The target is the Bro-N domain-containing protein from Poribacteria bacterium.

Target sequence: MQSFMRMQLLDFLSKLNVTLRSHDGEWYAATAPIYNHLGVDKSHANRRMRKYGNLSVNIKNKRFIRLEYIPWHLANLYGHHTLPDETQQRIADLLNHWGIPVPQLQGVFDKRNT

Starting nanobody, numbered sequentially along the chain: DVQLVESGGGLVQAGGSLRVSCAASGRTSSIKVMGWFRQAPGKEREFVAAIKWSDGSTYYADSVKGRFTISRDSAKNTVYLQMNSLKPEDTAVYYCAATGVRLDGETYSEREFSYWGQGTQVTVSS

Predicted starting complex, target first:
């Protein structure tokens, strides 16, 4: 993870009062505060994350994601048809702020009128 | 938006003591953990000590336990590292670090810290 992106990610987590937990020599963040902030459905997002193997761990019945995989996970969620337009825009804004340009989906969401 | 300034480094004889300080300024209300790292010539930066703002809990690297004490003065947004029984292998640049993220764990690395000072030199002579 680039040093600029790491700073922006830590600042984001700080503003959400997220606690990082140490597990097996790595740092993890609870996913729920992130999903709540963005308007992401927890069950759907966690199921997608678990498909990719070792990105996350369950600690005391809560899903935690490895710190450096958070941007990748949000990028993977971006554009998914089950996400509300506001959630898509929030994810896009956040990733762009972190220096991860994502395609603007306005045309795709405008097509949802059909 | 948080600035850290270390002071108090210098030359000291082996077996002696030295106290280094780190003053935080800017958006200091966001700080959750402050700590110290050090880097000896030719080595990677390593964790020394940390203090959590929420409850004052302290954490130390094994190499300094029982010799070093981290403390804070929250009114001044200042953290201190009291270094006793100094050894030549404690010679390093000491860096103050801070993070606005809450940390639940005892093993710290530089990855969790957003803000860094310029460092202060501590030299321990034989």
């Amino acid at each position: 993870m680039q040093s600029f992106m790491r700073m922006q990610l830590l600042d984001f987590l700080s503003k959400l009062n997220v606690t990082l937990r140490s597990h097996d020599g790595e740092w993890y963040a609870a996913t729920a505060p992130i999903y709540n902030h963005l308007g992401v459905d927890k069950s759907h997002a966690n199921r997608r994350m678990r498909k990719y193997g070792n990105l996350s761990v369950n600690i005391k019945n809560k899903r935690f994601i490895r710190l450096e995989y958070i941007p990748w996970h949000l990028a993977n969620l971006y554009g998914h048809h089950t996400l509300p337009d506001e959630t898509q825009q929030r994810i896009a804004d956040l990733l762009n702020h972190w220096g991860i340009p994502v395609p603007q989906l306005q045309g795709v969401f405008d097509k949802r009128n059909t | 938006d948080v600035q850290l300034v270390e002071s108090g480094g210098g030359l000291v004889q082996a077996g002696g003591s030295l106290r280094v300080s780190c003053a935080a300024s800017g958006r200091t209300s966001s700080i959750k953990v402050m700590g110290w790292f050090r880097q000896a010539p030719g080595k990677e930066r390593e964790f020394v000590a940390a203090i959590k703002w929420s409850d004052g809990s302290t954490y130390y690297a094994d190499s300094v336990k029982g010799r070093f004490t981290i403390s804070r003065d929250s009114a001044k947004n200042t953290v201190y590292l009291q270094m006793n029984s100094l050894k030549p292998e404690d010679t390093a640049v000491y860096y103050c670090a801070a993070t606005g993220v809450r940390l639940d764990g005892e093993t710290y690395s530089e990855r969790e810290f957003s803000y860094w000072g310029q460092g202060t030199q501590v030299t321990v002579s034989s």

Every structure and binding outcome here comes from computation, and none has been measured.

The first step makes two changes in the nanobody's CDR3 loop, Asp104Tyr/Glu112Trp. Asp104 forms a salt bridge with the target's Arg21 and backbone hydrogen bonds with its Leu20 and Ser22, while Glu112 lies against the target's Trp27 and hydrogen-bonds to it. Is the variant predicted to enhance affinity, reduce it, or leave it alone?

Reduce it, by a lot. Tyr104 keeps the backbone bonds but not the salt bridge, and Trp112 spreads across the target's Arg6, Leu10, Trp27 and Leu67. The binder's Arg111 also loses its salt bridge to the target's Glu26. The large rings may crowd the loop, though neither can be blamed individually.

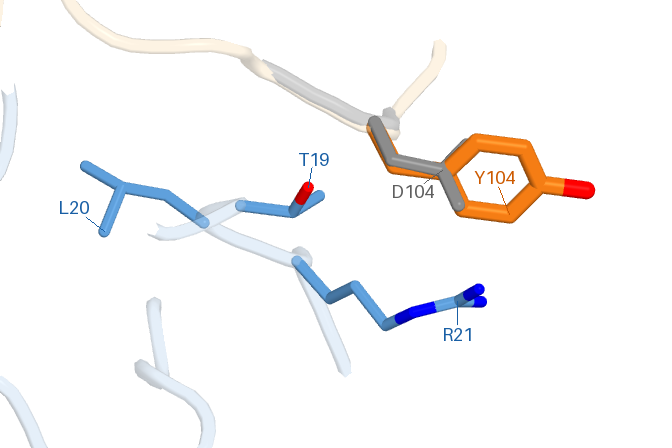
Asp104Tyr beside the target's Thr19, Leu20 and Arg21, with the old side chain in gray, the new one in orange and target residues in blue. Here and below, any dashes link polar atoms that lie close in one sampled model; the text counts only contacts that most of the models share.

The binder's Leu103 rests on the target's Leu20 and Trp27, and neighboring Gly105 just grazes Ser22 and Trp27. Does Leu103Asn/Gly105Ala make a better, worse or equivalent predicted binder?

A far worse one, with no reliable bound arrangement to inspect. A polar amide probably suits this greasy patch poorly, although replacing the glycine could also strain the loop.

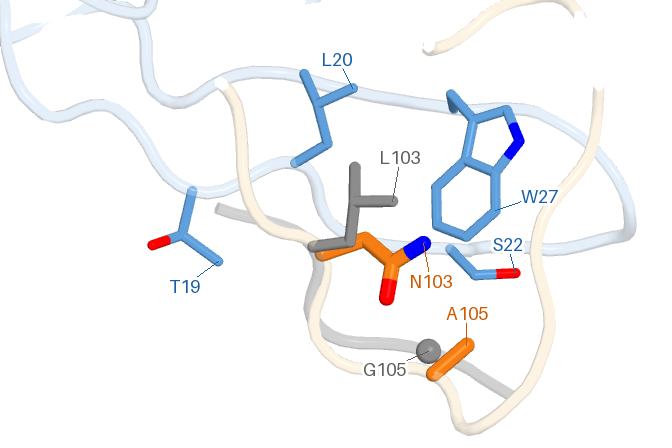
Leu103Asn/Gly105Ala with the target's Thr19, Leu20, Ser22 and Trp27.

Asp104Lys/Thr107Ile reverses the charge that pairs with the target's Arg21 and replaces a threonine that only brushes Ser22 and Trp27. Is this variant expected to bind worse?

No, about equally. Lys104 puts a positive charge near Arg21 but keeps the backbone bonds to Leu20 and Ser22, and Ile107 hardly meets Trp27. This suggests the backbone pairing matters more than the salt bridge. The starting design remains the running best.

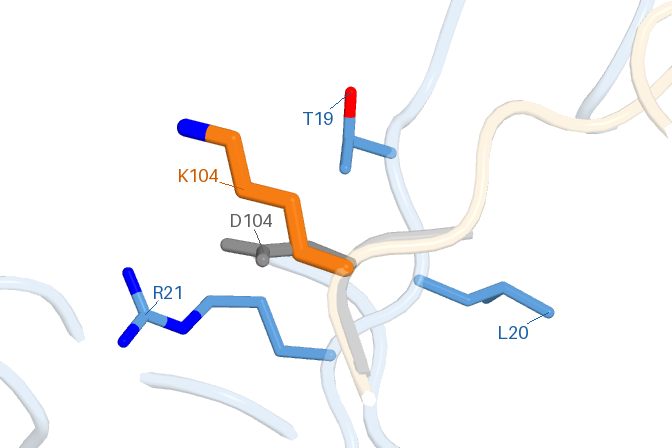
Asp104Lys near the target's Thr19, Leu20 and Arg21.

In CDR3, Arg102 leans on the target's Thr19 and shares a backbone hydrogen bond with Leu20, while Ser114 makes glancing contact with Met7 and Leu10. Does Arg102Pro/Ser114Gly do anything to predicted binding?

Yes, it strengthens it, and the pair joins the running best. Pro102 keeps the arginine's contacts, Gly114 stays at the margin, and the binder's Tyr115 now settles against the target's Met7. Proline may stiffen the loop in its bound shape, or glycine may let Tyr115 move in; this step cannot separate the two.

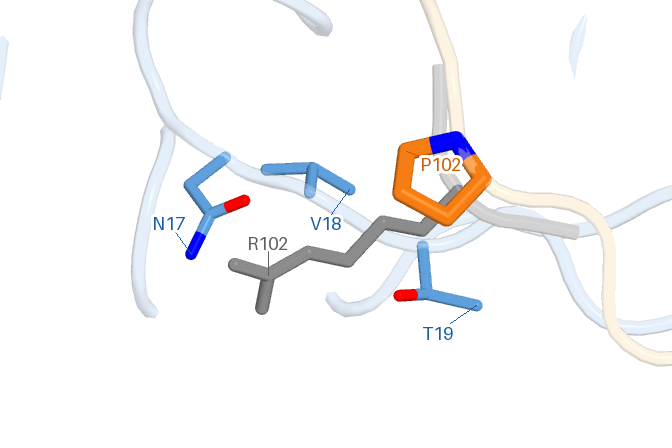
Arg102Pro alongside the target's Asn17, Val18 and Thr19.

Glu112Ile removes the binder carboxylate that lies against the target's Trp27 and hydrogen-bonds to it. Is the effect on predicted affinity positive, negative or null?

Positive, so Ile112 is carried forward too. It presses on both Leu20 and Trp27 of the target, although the binder's Tyr108 loses contact with Trp27. A compact, branched hydrocarbon likely fits this nonpolar spot better than a charge that must shed water, even at the price of a hydrogen bond.

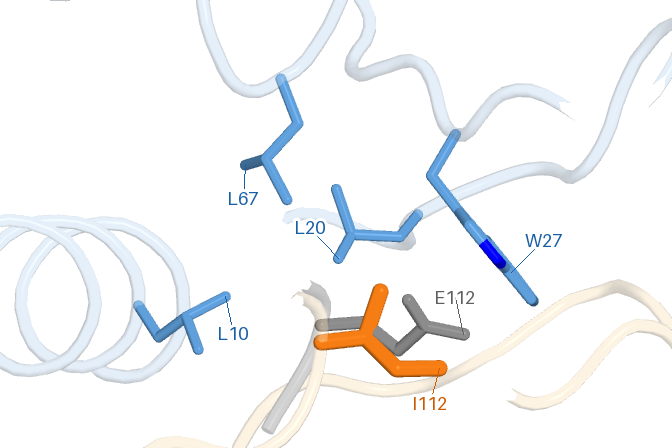
Glu112Ile among the target's Leu10, Leu20, Trp27 and Leu67.

Ser30 in CDR1 skims the target's Ser14, and Phe113 in CDR3 skims its Arg6 and Leu10. Should Ser30Ala/Phe113Leu be classed as enhancing, reducing or neutral for modelled affinity?

Reducing. Ala30 has no stable contact with the target, and Leu113 only grazes Leu10. Such faint contacts do not explain the loss, though the phenylalanine may help support the loop from within.

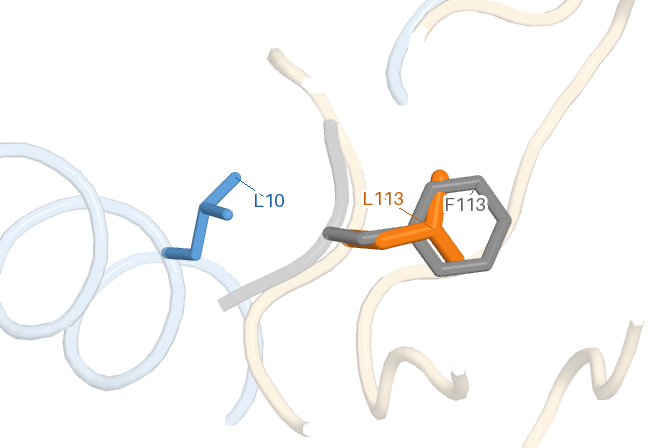
Phe113Leu next to the target's Leu10.

Gly100Ser adds a side chain where the backbone of CDR3 hydrogen-bonds to Ser14, on a target helix. Better, worse or equivalent in the prediction?

Equivalent, and the glycine stays. Ser100 preserves the bond, though the binder's Val101 slips off the target's Leu13 and Asp104 no longer lies as closely against Arg21. A bond made by the backbone can apparently survive the addition of a small side chain.

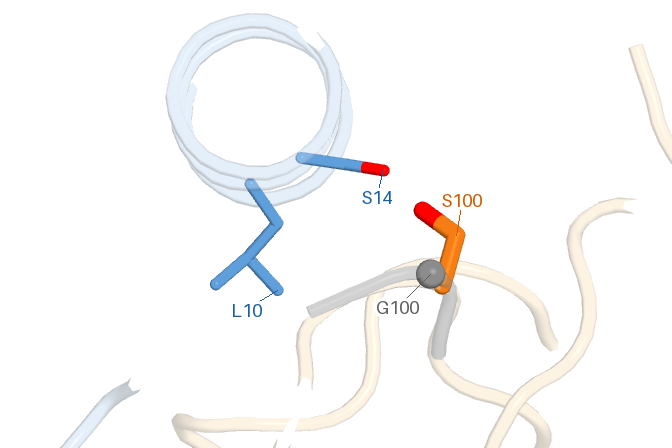
Gly100Ser with the target's Leu10 and Ser14.

Pro102 sits on the target's Thr19 and pairs with the backbone of Leu20. Is Pro102Lys predicted to bind worse?

No, about the same, so the running best is unchanged. Lys102 keeps these contacts and adds a hydrogen bond to the target's Asn17, while the binder's Val101 loses touch with Leu13. Proline's rigidity is evidently not essential, which cautions against crediting it for the earlier gain.

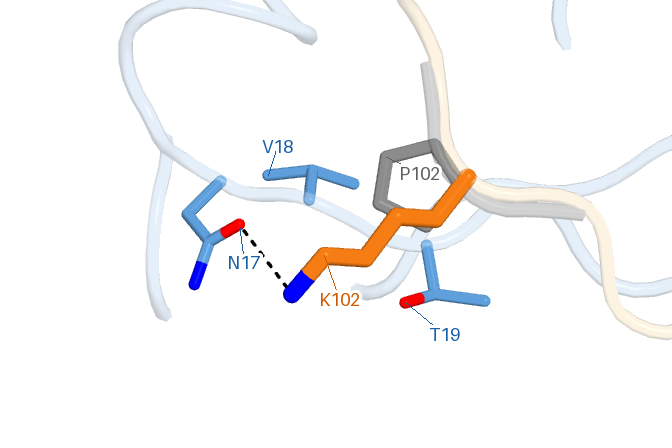
Pro102Lys beside the target's Asn17, Val18 and Thr19.

In the running best, the backbone of Thr107 hydrogen-bonds to the target's Trp27. Does trimming a methyl group with Thr107Ser affect computed binding at all?

Not really. Ser107 makes the same bond, so the methyl seems to contribute little, and the change is not kept.

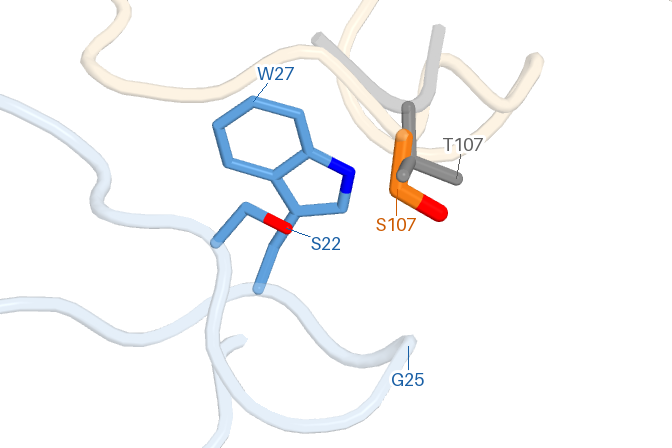
Thr107Ser near the target's Ser22, Gly25 and Trp27.

The binder's Arg111 lies along the target's Arg6, hydrogen-bonds to the backbone of Gly25 and forms a salt bridge with Glu26. Gly114 is barely within reach of Met7 and Leu10. Is the predicted effect of Arg111Ala/Gly114Asp positive, negative or null?

Strongly negative. Ala111 still meets Arg6, now with a backbone hydrogen bond, but gives up Gly25 and Glu26. Asp114 pushes a charge against the nonpolar Leu10. Either the lost reach at 111 or the poorly matched carboxylate at 114 could be responsible.

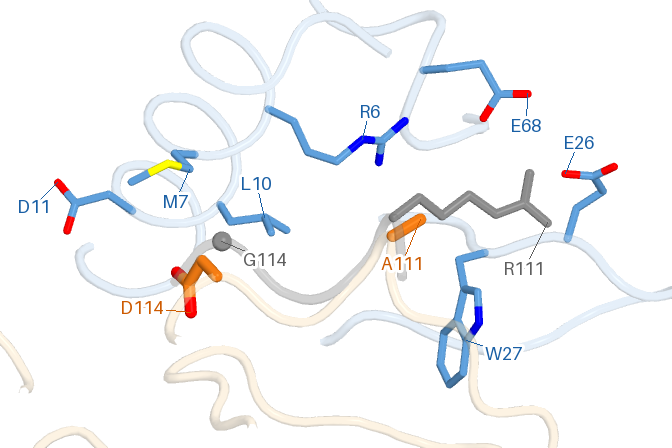
Arg111Ala/Gly114Asp with the target's Arg6, Met7, Leu10, Asp11, Glu26, Trp27 and Glu68.

Pro102Asn puts a small polar residue at the binder position that touches the target's Thr19 and the backbone of Leu20. Is it expected to raise affinity, lower it, or be neutral?

Neutral, and proline stays. Like lysine, Asn102 retains the existing contacts and hydrogen-bonds to the target's Asn17. That extra bond probably earns little because water can satisfy the same groups.

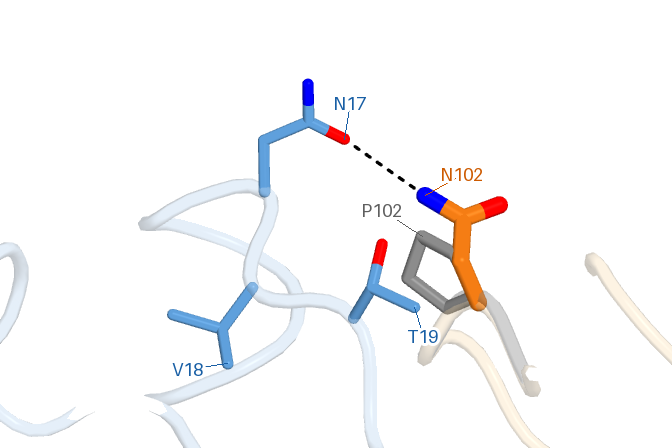
Pro102Asn alongside the target's Asn17, Val18 and Thr19.

Leu103Val shortens, by one carbon, the binder side chain spanning the target's Leu20 and Trp27. Does that give a better, worse or equivalent modelled binder?

A worse one. Val103 touches Trp27 but no longer reaches Leu20, and the binder's hydrogen bond to Trp27 passes from the Thr107 backbone to Ser109. With only one change made, the lesson is fairly direct: being hydrophobic is not enough, and leucine's length and shape seem to matter.

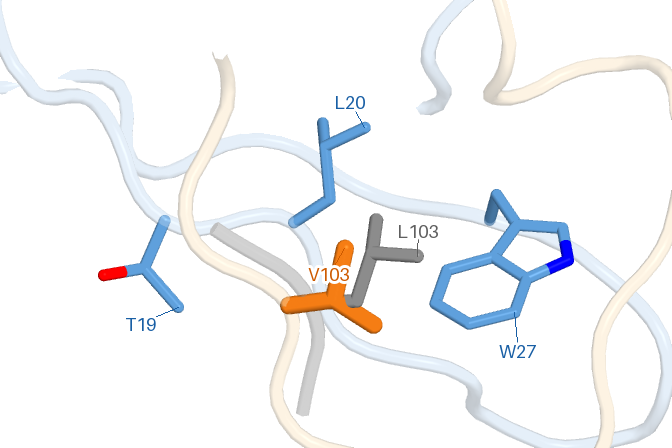
Leu103Val against the target's Thr19, Leu20 and Trp27.

Asp104Glu/Arg111Glu lengthens the binder's acid facing the target's Arg21 and reverses the charge of the residue that engages Arg6, Gly25 and Glu26. Is the variant going to bind worse in the prediction?

No, about equally, and it is set aside. Glu104 keeps the salt bridge and backbone pairing and also reaches Thr19. Glu111 trades the arginine's partners for the target's Trp27 and Leu67, while the binder's Ser109 hydrogen-bonds to Trp27. The bridge to Glu26 thus looks replaceable, at least when other contacts can compensate.

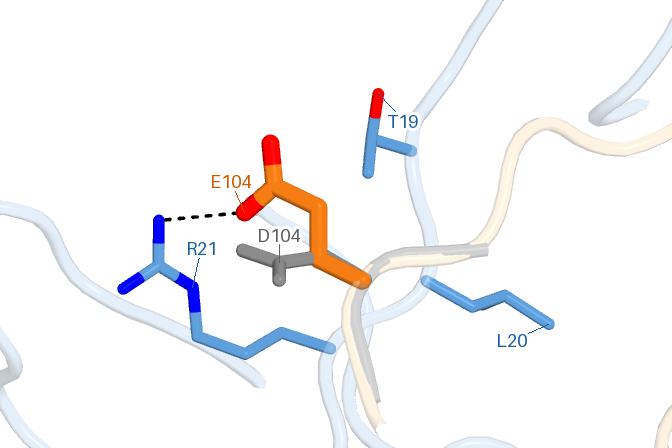
Asp104Glu with the target's Thr19, Leu20 and Arg21.

The nanobody's Arg27, in CDR1, has no lasting contact with the target. Does Arg27Asn do anything to predicted binding?

No, it is neutral and is not adopted. Asn27 stays clear of the target as well. The binder's Asp1 moves away from the like-charged Asp11 of the target, with no evident benefit.

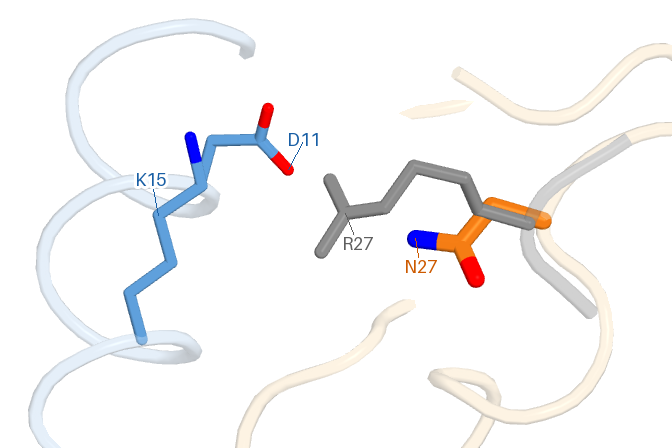
The binder's Arg27Asn, with the target's Asp11 and Lys15.

Val101 of CDR3 nestles among the target's Leu10, Leu13, Ser14 and Leu20, while Arg111 holds on to Arg6, Gly25 and Glu26. Is the computed effect of Val101Glu/Arg111Asn on affinity positive, negative or null?

Heavily negative, and the prediction no longer places the nanobody with confidence. Burying a carboxylate among leucines is the likelier cause, since position 111 has already tolerated a charge reversal. Still, Asn111 cannot be cleared.

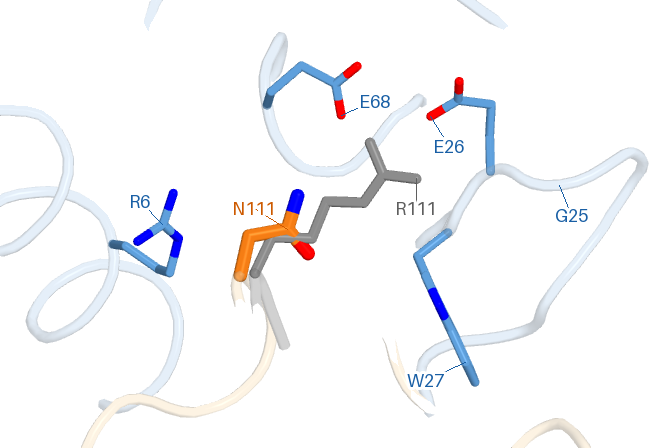
Arg111Asn, with the variant laid onto the earlier design's pose, near the target's Arg6, Gly25, Glu26, Trp27 and Glu68.

Leu103Phe/Tyr115Asp alters two packing residues in CDR3: the leucine on the target's Leu20 and Trp27, and the tyrosine on its Met7. Is the pair predicted to enhance affinity, reduce it, or make no difference?

Reduce it sharply. Phe103 still covers Leu20 and Trp27, but the binder's Asp104 loses its backbone bond to Ser22 and Thr107 loses its bond to Trp27. Asp115 scarcely reaches Met7. The larger ring may wedge the loop away from the target, and losing the tyrosine's packing could hurt as well.

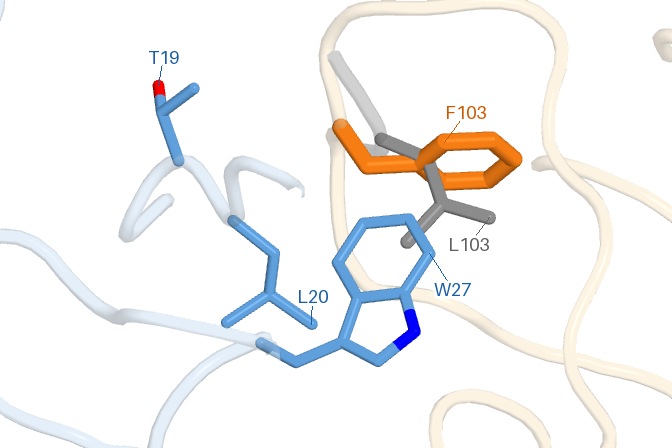
Leu103Phe beside the target's Thr19, Leu20 and Trp27.

The binder's Ser30 lightly touches the target's Ser14, and Ile112 sits against Leu20 and Trp27. Is Ser30Thr/Ile112Met a better, worse or equivalent binder in the model?

Far worse. Thr30 makes no steady contact, Met112 keeps Trp27 but swaps Leu20 for Leu67, and the backbone bond from the binder's Thr107 to Trp27 disappears. Like tryptophan earlier, the longer side chain seems to overshoot the spot that isoleucine fills. However, both variants that replace Ser30 fare worse, so that change may share the blame.

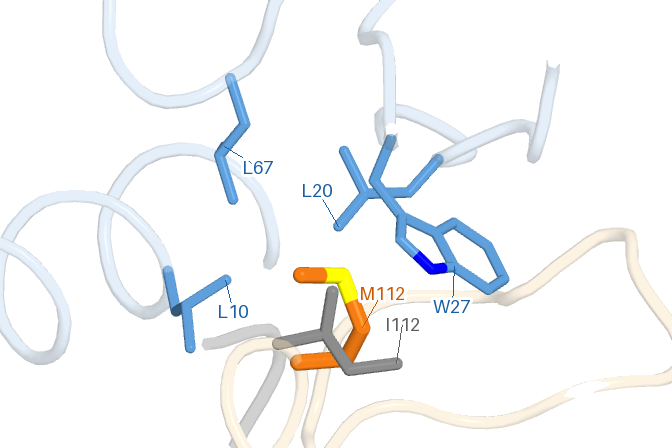
Ile112Met among the target's Leu10, Leu20, Trp27 and Leu67.

Arg27Lys keeps the positive charge at a CDR1 position that makes no consistent contact with the target. Is it expected to bind worse?

No, about equally, and arginine stays. Lys27 finds no partner either, which fits a position lying outside the interface.

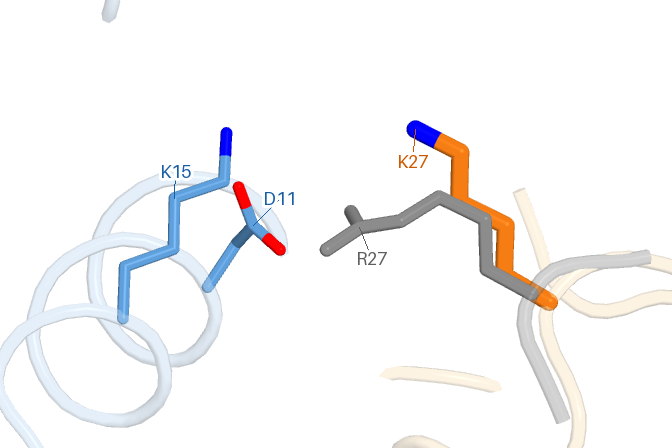
The binder's Arg27Lys, shown with the target's Asp11 and Lys15.

The best design overall carries Arg102Pro/Glu112Ile/Ser114Gly. It is predicted to bind far better than the starting nanobody, with a confidently modelled interface.

Final sequence: DVQLVESGGGLVQAGGSLRVSCAASGRTSSIKVMGWFRQAPGKEREFVAAIKWSDGSTYYADSVKGRFTISRDSAKNTVYLQMNSLKPEDTAVYYCAATGVPLDGETYSERIFGYWGQGTQVTVSS

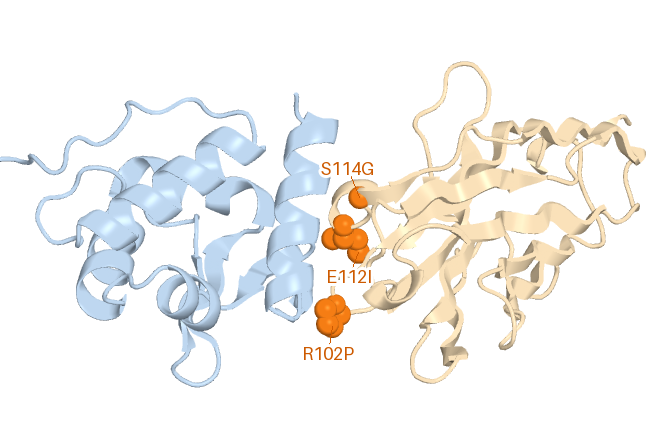
The whole final complex, with the target in pale blue, the binder in pale orange and the side chains that differ from the start as orange spheres.

For this target, the predictions favor a CDR3 that covers the nonpolar surface around Leu10, Leu20 and Trp27 with closely fitted aliphatic side chains. On the binder, that means valine at 101, leucine at 103 and isoleucine at 112, with Tyr115 resting on the target's Met7. The evidence is cleanest at 103 and 112, where single changes were tested.

They also favor keeping the backbone hydrogen bonds from binder positions 100, 102, 104 and 107 to the target's Ser14, Leu20, Ser22 and Trp27. Side chains are freer here: glycine or serine at 100, proline, lysine or asparagine at 102, and threonine or serine at 107 all come out alike. The salt bridges from binder positions 104 and 111 appear negotiable, and the binder's position 27 seems to matter little.

The clearest thing to avoid is shortening Leu103. On the weaker evidence of paired changes, the predictions also disfavor polar or bulky residues at 103, longer side chains at 112, acids at 101, 114 or 115, and disturbing Ser30 or Phe113. A snug hydrophobic fit that leaves the backbone pairing intact appears to count for more than extra polar contacts.